Scientist: An arginine in a loop stands out at this site, near a set of aromatic side chains and a stretch of accessible backbone. The target is a type I restriction modification DNA specificity domain-containing protein from Bacillota, possibly just one domain of it, and the binder is a nanobody.

Target: MKMIKLCDLASYINGYAFKPEDRGDVGLPIIRIQDLTGNAHDLGFYNGEYPPKIEINNGDVLISWSASLGVYVWNRGKALLNQHIFKVVFDKEHIDKNYFVYALMCKLSEMKTKNSWCNYETYYKKRL

Starting nanobody: QVQLVESGGGLVQAGGSLRLSCAASGFTISTRNMWWYRQAPGKEREWVAAINSDGSKTWYADSVKGRFTISRDNAKNTVYLQMNSLKPEDTAVYYCNVALQESGVLAVDYWGQGTQVTVSA

Here is the predicted structure of the unmutated complex.
Amino acid sequence: MKMIKLCDLASYINGYAFKPEDRGDVGLPIIRIQDLTGNAHDLGFYNGEYPPKIEINNGDVLISWSASLGVYVWNRGKALLNQHIFKVVFDKEHIDKNYFVYALMCKLSEMKTKNSWCNYETYYKKRL
Amino acid sequence: QVQLVESGGGLVQAGGSLRLSCAASGFTISTRNMWWYRQAPGKEREWVAAINSDGSKTWYADSVKGRFTISRDNAKNTVYLQMNSLKPEDTAVYYCNVALQESGVLAVDYWGQGTQVTVSA
């Protein structure tokens, strides 16, 4: 077990900077912070071409640390990630997703007091 | 304790109608967006319809637009899905969903147990 930076555990993909004119009534849902928290007055949908990396599917781990600090495990089907929410891609270390989510939840208060969440360190046990 | 209980599913012939209900308890739906999803055998759960907290706006997946209507009765703490002109491809388990904010996470999704809708040719 060793301390490792969050940036060294996984990749973090920012959402797409959708413009107001991109938001329509047809296509895949665009997911903003207020859509995650259930307080959105308006939903938005997008029916155009998009970079595949901003697509989210069930089981994807999402992180916000700006306006609403927290972590979320997406389970509402195929959707498109809006800017300022990050999708976690476990392409670096072999780490258990549930452990990662739990460890991040334990660090949330510390993350609020630092400039870069990427530099936060946590303990993890490498899976064999 | 937060619960969502769906009802109103059943077997219906193509072209028929069903009305689903989602009774919520343990929270007040009046401040929350509410969703309907469905899951057909061998497929991933897909979004069907959404309604905002005061019911002033509704949204539908392309596959159901013009045939399904979501509504809410905040006094009864209940959400409805009126399904008209049903097709065999509408056969699925239908789920009600809400996101509530909880300590340590942005939100937690709550789902009902679902209600089966089967549309025969």

How should I read the results?

Colleague: Every structure and every verdict on binding here comes from computation, not from experiment. Numbering runs sequentially along each chain, without an antibody scheme. Each mutant is compared with the parent sequence, meaning the best design so far.

Scientist: What does N33H do in CDR1?

Colleague: It ranks worse. The binder's Asn33 lies against the target's Gly38, sharing a backbone hydrogen bond with it, and also bonds to the backbone of Ala40. Histidine leaves no reliable model of the complex, perhaps because its ring fits poorly so near the target's main chain.

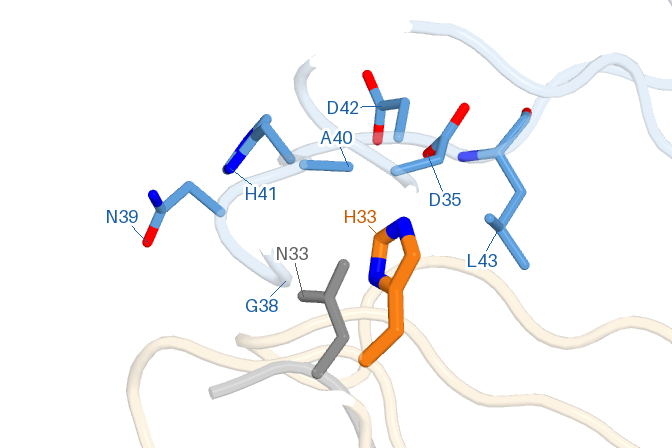
N33H near the target's Gly38 and Ala40, with the old side chain gray, the new one orange and target residues blue. Dashes in these pictures mark polar contacts in a single prediction; the discussion ignores those that don't recur across predictions.

Scientist: And A99Q with A107Q, in CDR3?

Colleague: The pair is expected to reduce affinity. Ala99 only grazes the target's Leu36, Thr37, Gly38 and Arg76, while Ala107 rests on its Tyr72. The mutant's placement is uncertain. Crowding is plausible, but neither glutamine can be singled out.

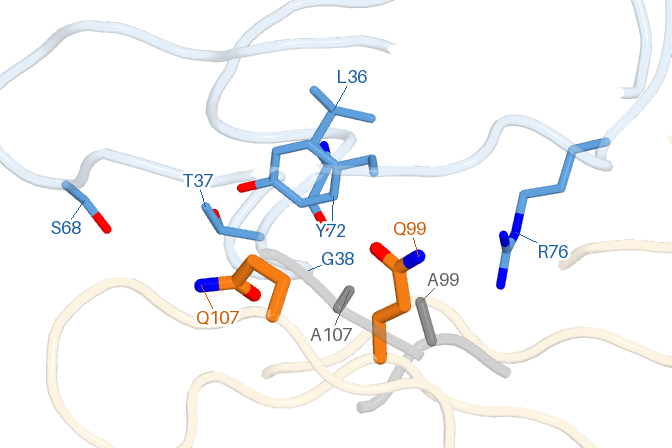
A99Q and A107Q with the target's Leu36, Thr37, Tyr72 and Arg76.

Scientist: How about R32A plus G104P?

Colleague: That ranks worse. Arg32 in CDR1 hydrogen-bonds to the target's Thr37 backbone and Asn39, which an alanine side chain cannot do. Gly104 merely brushes the target's Met105 and Leu108, but proline could constrain CDR3. Either mutation might explain why no dependable complex emerges.

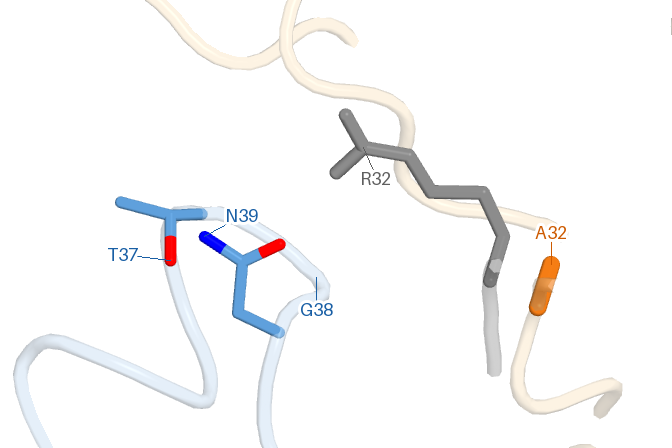
R32A beside the target's Thr37, Gly38 and Asn39.

Scientist: What happens with D109N?

Colleague: Affinity is expected to drop. Asp109 in CDR3 hydrogen-bonds to the target's Tyr72, leans on Tyr72 and Asn75, and forms a salt bridge with Arg76. Asparagine keeps the shape without the charge, which may be a poor trade, though the new arrangement is too uncertain to tell.

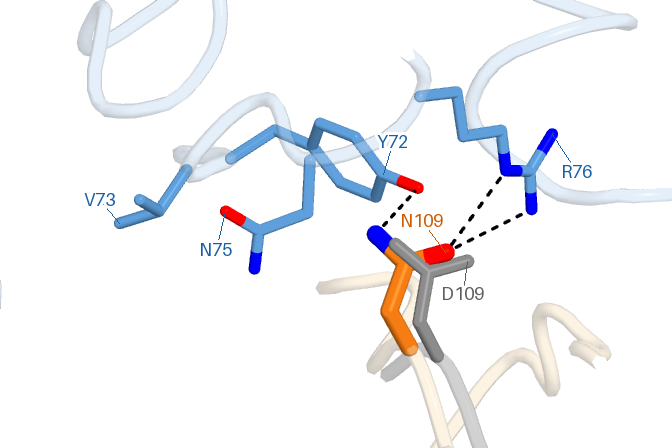
D109N with the target's Tyr72, Asn75 and Arg76.

Scientist: What of N52H, in CDR2?

Colleague: It ranks worse than the parent sequence. Asn52 hydrogen-bonds to the backbone of the target's His41. With histidine the binder finds no convincing position, possibly because a rigid ring is the wrong shape here.

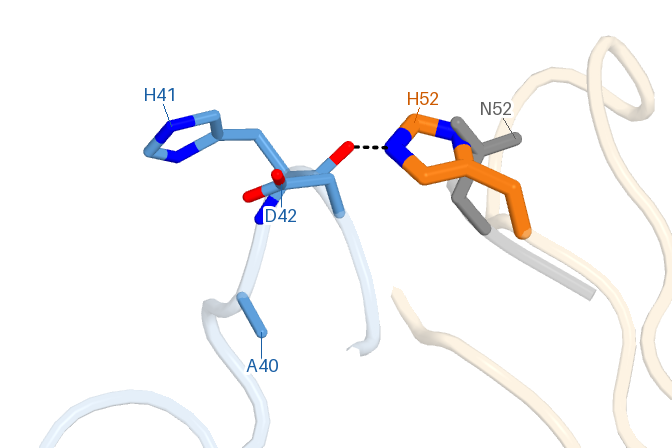
N52H next to the target's Ala40, His41 and Asp42.

Scientist: And R32H?

Colleague: This mutation is expected to reduce affinity. The docking is unresolved, but histidine is shorter than arginine and usually neutral, so it may not reach the target's Thr37 and Asn39.

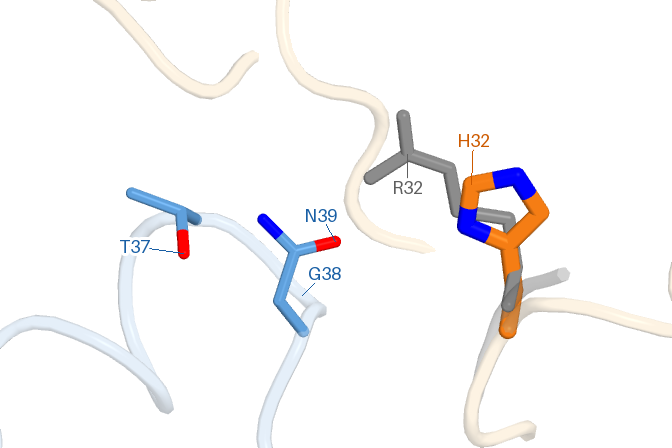
R32H facing the target's Thr37, Gly38 and Asn39.

Scientist: How does Q101K fare?

Colleague: It ranks better and becomes the parent sequence. Gln101 in CDR3 rests against the target's Thr37, whereas lysine only skims Ser68, and the binder's Leu106 loses its own contact with Ser68. These contacts don't explain the gain.

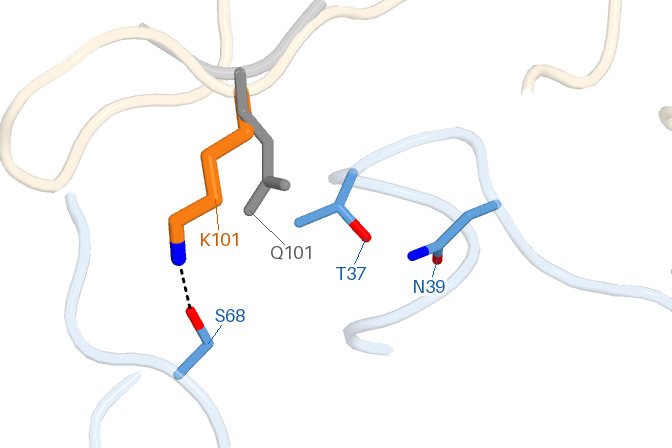
Q101K with the target's Thr37, Asn39 and Ser68.

Scientist: What about D54Y?

Colleague: It ranks far worse. Asp54 in CDR2 hardly meets the target's His41, yet tyrosine leaves the complex ill defined. Added bulk or lost charge could matter, but so faint a contact doesn't tell us which.

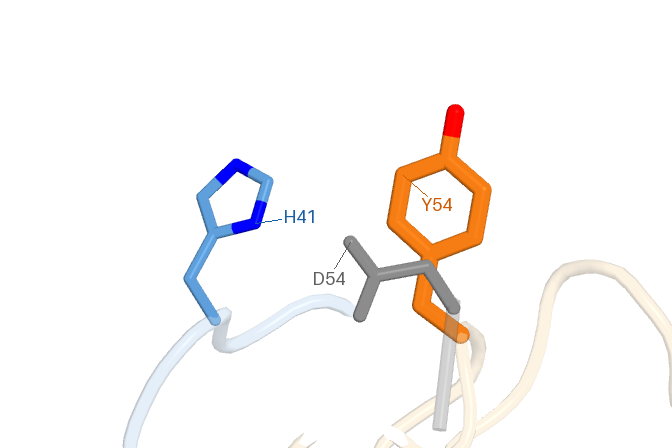
D54Y near the target's His41.

Scientist: And N52T?

Colleague: It is expected to reduce affinity sharply, and gives no trustworthy binding geometry. Threonine is shorter than asparagine and branches close to the main chain, so it may fall short of the target's His41.

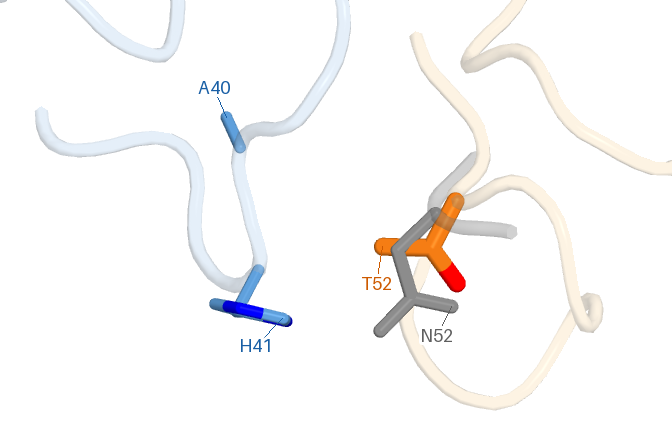
N52T beside the target's Ala40 and His41.

Scientist: Suppose R32N is combined with W35Y?

Colleague: That mutant ranks far worse. In this parent sequence, Arg32 bonds to the target's Thr37 backbone and Trp35, also in CDR1, lies on its Leu43. Asparagine has less reach and tyrosine less surface, but the model is unreliable and cannot separate their effects.

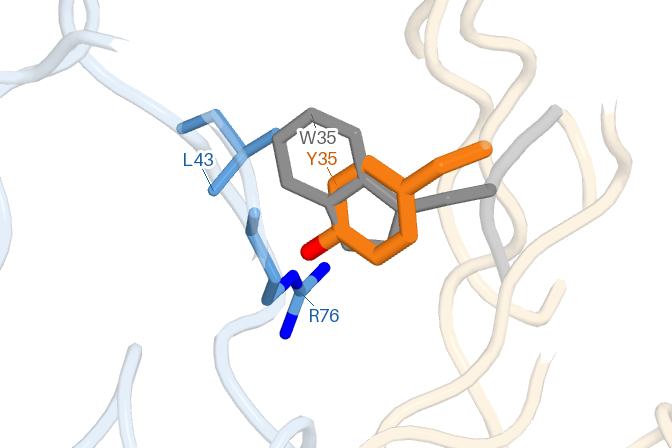
W35Y with the target's Leu43 and Arg76.

Scientist: What does D109P do?

Colleague: A large reduction in affinity is expected. Asp109 now sits against the target's Arg76 and keeps its salt bridge. Proline removes the charge, but also restricts the backbone and lacks an amide hydrogen, which may be why the binder has no settled placement.

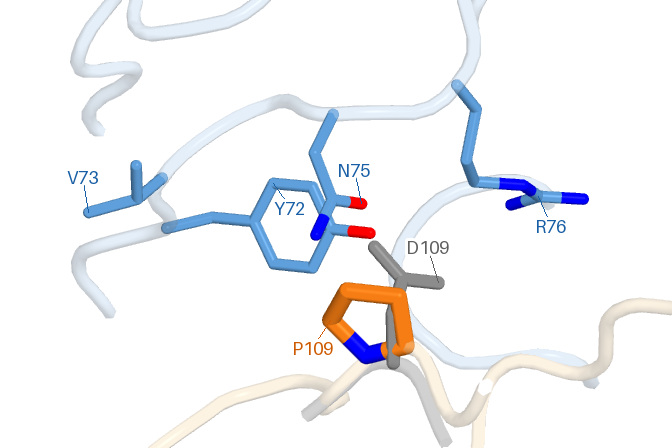
D109P near the target's Tyr72, Asn75 and Arg76.

Scientist: And N52L?

Colleague: It is expected to enhance affinity, so it joins Q101K in the parent sequence. The hydrogen bond to the target's His41 backbone gives way to packing against that residue. Leucine branches at the same point as asparagine, so shape may matter more than polarity here. The binder's Trp35 also gains contact with the target's Pro29, and its Trp59 now touches and hydrogen-bonds to the target's Asp25. In exchange, Asn33 stops packing against the target's Gly38, and Lys57 against its Asp42.

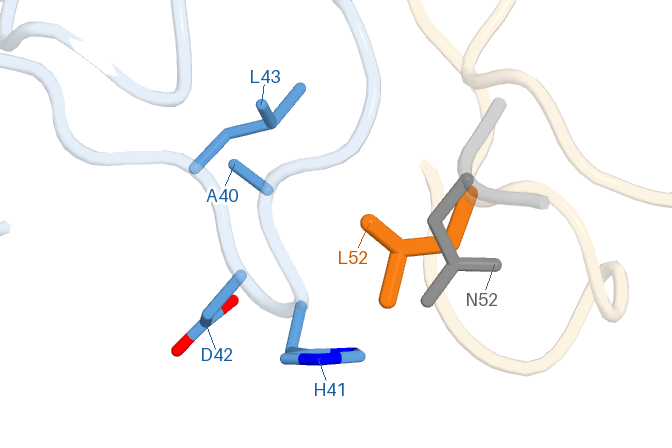
N52L with the target's Ala40, His41, Asp42 and Leu43.

Scientist: How about N33R?

Colleague: It ranks far worse. Asn33 still holds the backbone of the target's Gly38 and Ala40, while the arginine mutant cannot be placed with confidence. Together with histidine, this suggests little room for a larger side chain.

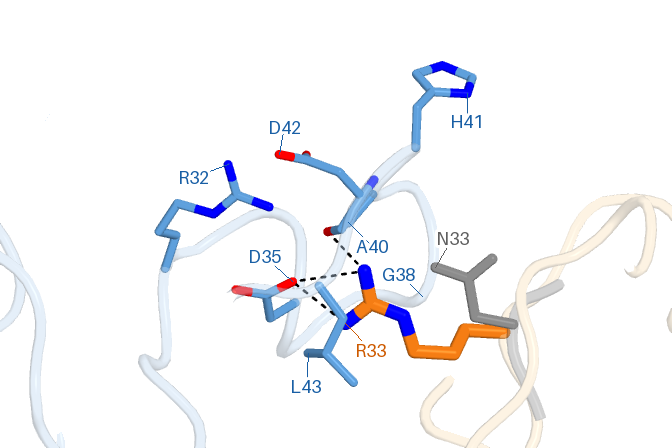
N33R among the target's Asp35, Gly38, Ala40 and His41.

Scientist: What comes of A99W?

Colleague: Expected affinity is greatly reduced, and the complex is poorly determined. Ala99 lightly borders the target's Leu36, Thr37, Gly38 and Arg76. Those light touches probably mark a gap too narrow for tryptophan.

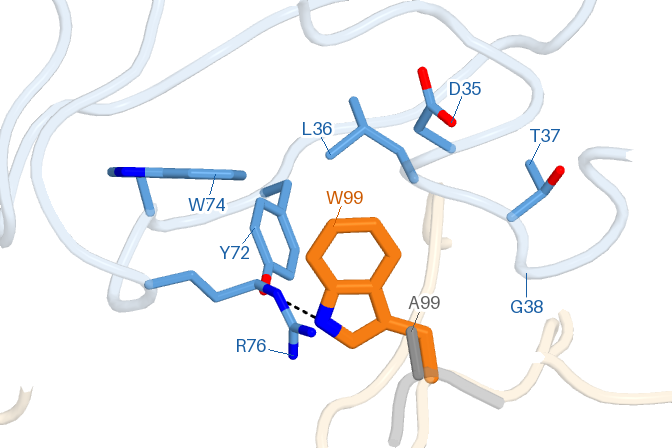
A99W amid the target's Leu36, Thr37, Gly38 and Arg76.

Scientist: And N97T?

Colleague: The mutant ranks far worse, with no credible docking. Asn97, at the base of CDR3, has only a glancing contact with the target's Arg76. That doesn't account for so large an effect, although a branched threonine might disturb the loop.

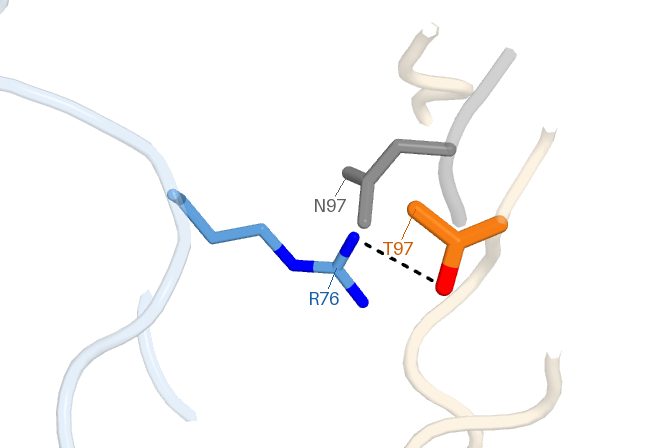
N97T near the target's Arg76.

Scientist: What about W35V together with L52F?

Colleague: They are expected to reduce affinity substantially. Trp35 spans the target's Pro29, Leu43 and Phe45, and Leu52 rests on its His41. Valine could leave a hollow and phenylalanine could crowd its neighbors, but the mutant's geometry is doubtful and neither is tested alone.

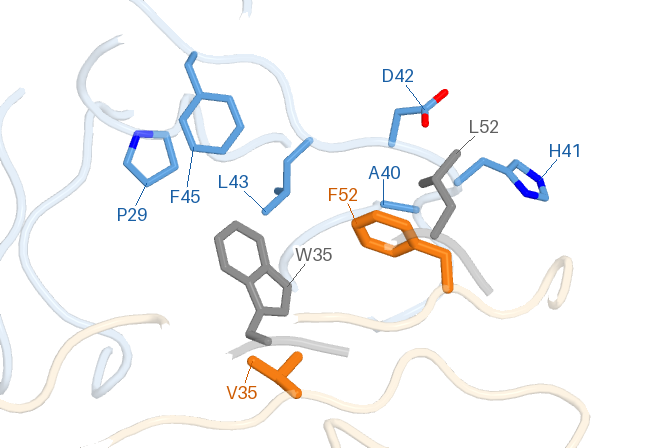
W35V and L52F with the target's Pro29, His41, Leu43 and Phe45.

Scientist: And R32K with D109G?

Colleague: This ranks better, and both mutations are kept. Arg32 only skirts the target's Gly38 and Asn39 in the parent sequence, whereas lysine lies against Gly38 and hydrogen-bonds to Asn39 and the Thr37 backbone. Gly109 gives up the salt bridge to the target's Arg76 and bonds to Asn75 through its own backbone.

Elsewhere, the binder's Asn97 gains a hydrogen bond to Arg76, and its Ala99 settles against that arginine. Leu106 gains a backbone bond with the target's Val73, while Ala107 leaves the target's Tyr72. Glycine may let CDR3 reseat itself in a way asparagine and proline cannot, but the credit belongs to the pair.

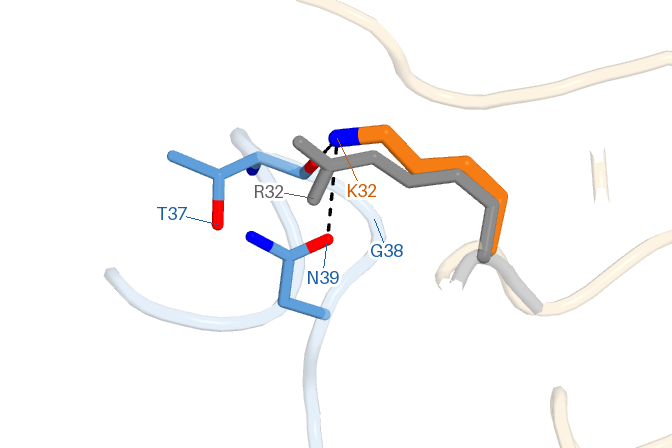
R32K alongside the target's Thr37, Gly38 and Asn39.

Scientist: Which design comes out on top?

Colleague: The one carrying R32K, N52L, Q101K and D109G. It ranks far better than the start, and its interface is predicted with confidence.

Final nanobody: QVQLVESGGGLVQAGGSLRLSCAASGFTISTKNMWWYRQAPGKEREWVAAILSDGSKTWYADSVKGRFTISRDNAKNTVYLQMNSLKPEDTAVYYCNVALKESGVLAVGYWGQGTQVTVSA

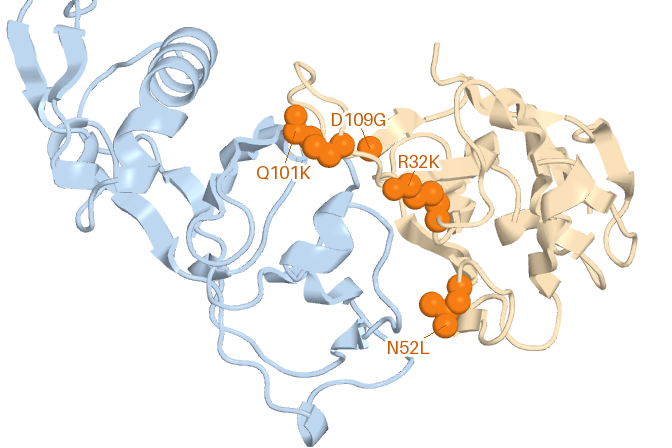
The final complex, with the target pale blue, the binder pale orange and side chains that differ from the start as orange spheres.

Scientist: So what does this target want from a binder?

Colleague: Along the target's Thr37 to Ala40, the predictions favor hydrogen bonds from a long, positively charged side chain at binder position 32 and a compact asparagine at 33. Beside the target's His41 and Asp42, they favor leucine at 52.

The target's Pro29, Leu43 and Phe45 suit broad aromatic side chains, supplied by the binder's Trp35, Trp47 and Trp59, though none is tested alone. Trp59 and Lys57 also give the target's Asp25 a hydrogen bond and a salt bridge.

In CDR3, nonpolar Leu106 and Val108 pair their backbones with the target's Val73 and cover its nearby hydrophobic side chains. The target's Arg76 is met by the binder's Asn97, Ala99, Val108, Tyr37 and Trp111, and needs no salt bridge when glycine at 109 accompanies lysine at 32. Lysine at 101 is favored for reasons that remain unclear.

The predictions argue against bulk at 33 and 99, histidine at 32 or 52, threonine at 52 or 97, tyrosine at 54, and asparagine or proline at 109. They also favor caution at positions that only graze the target, since several of these tolerate mutation poorly.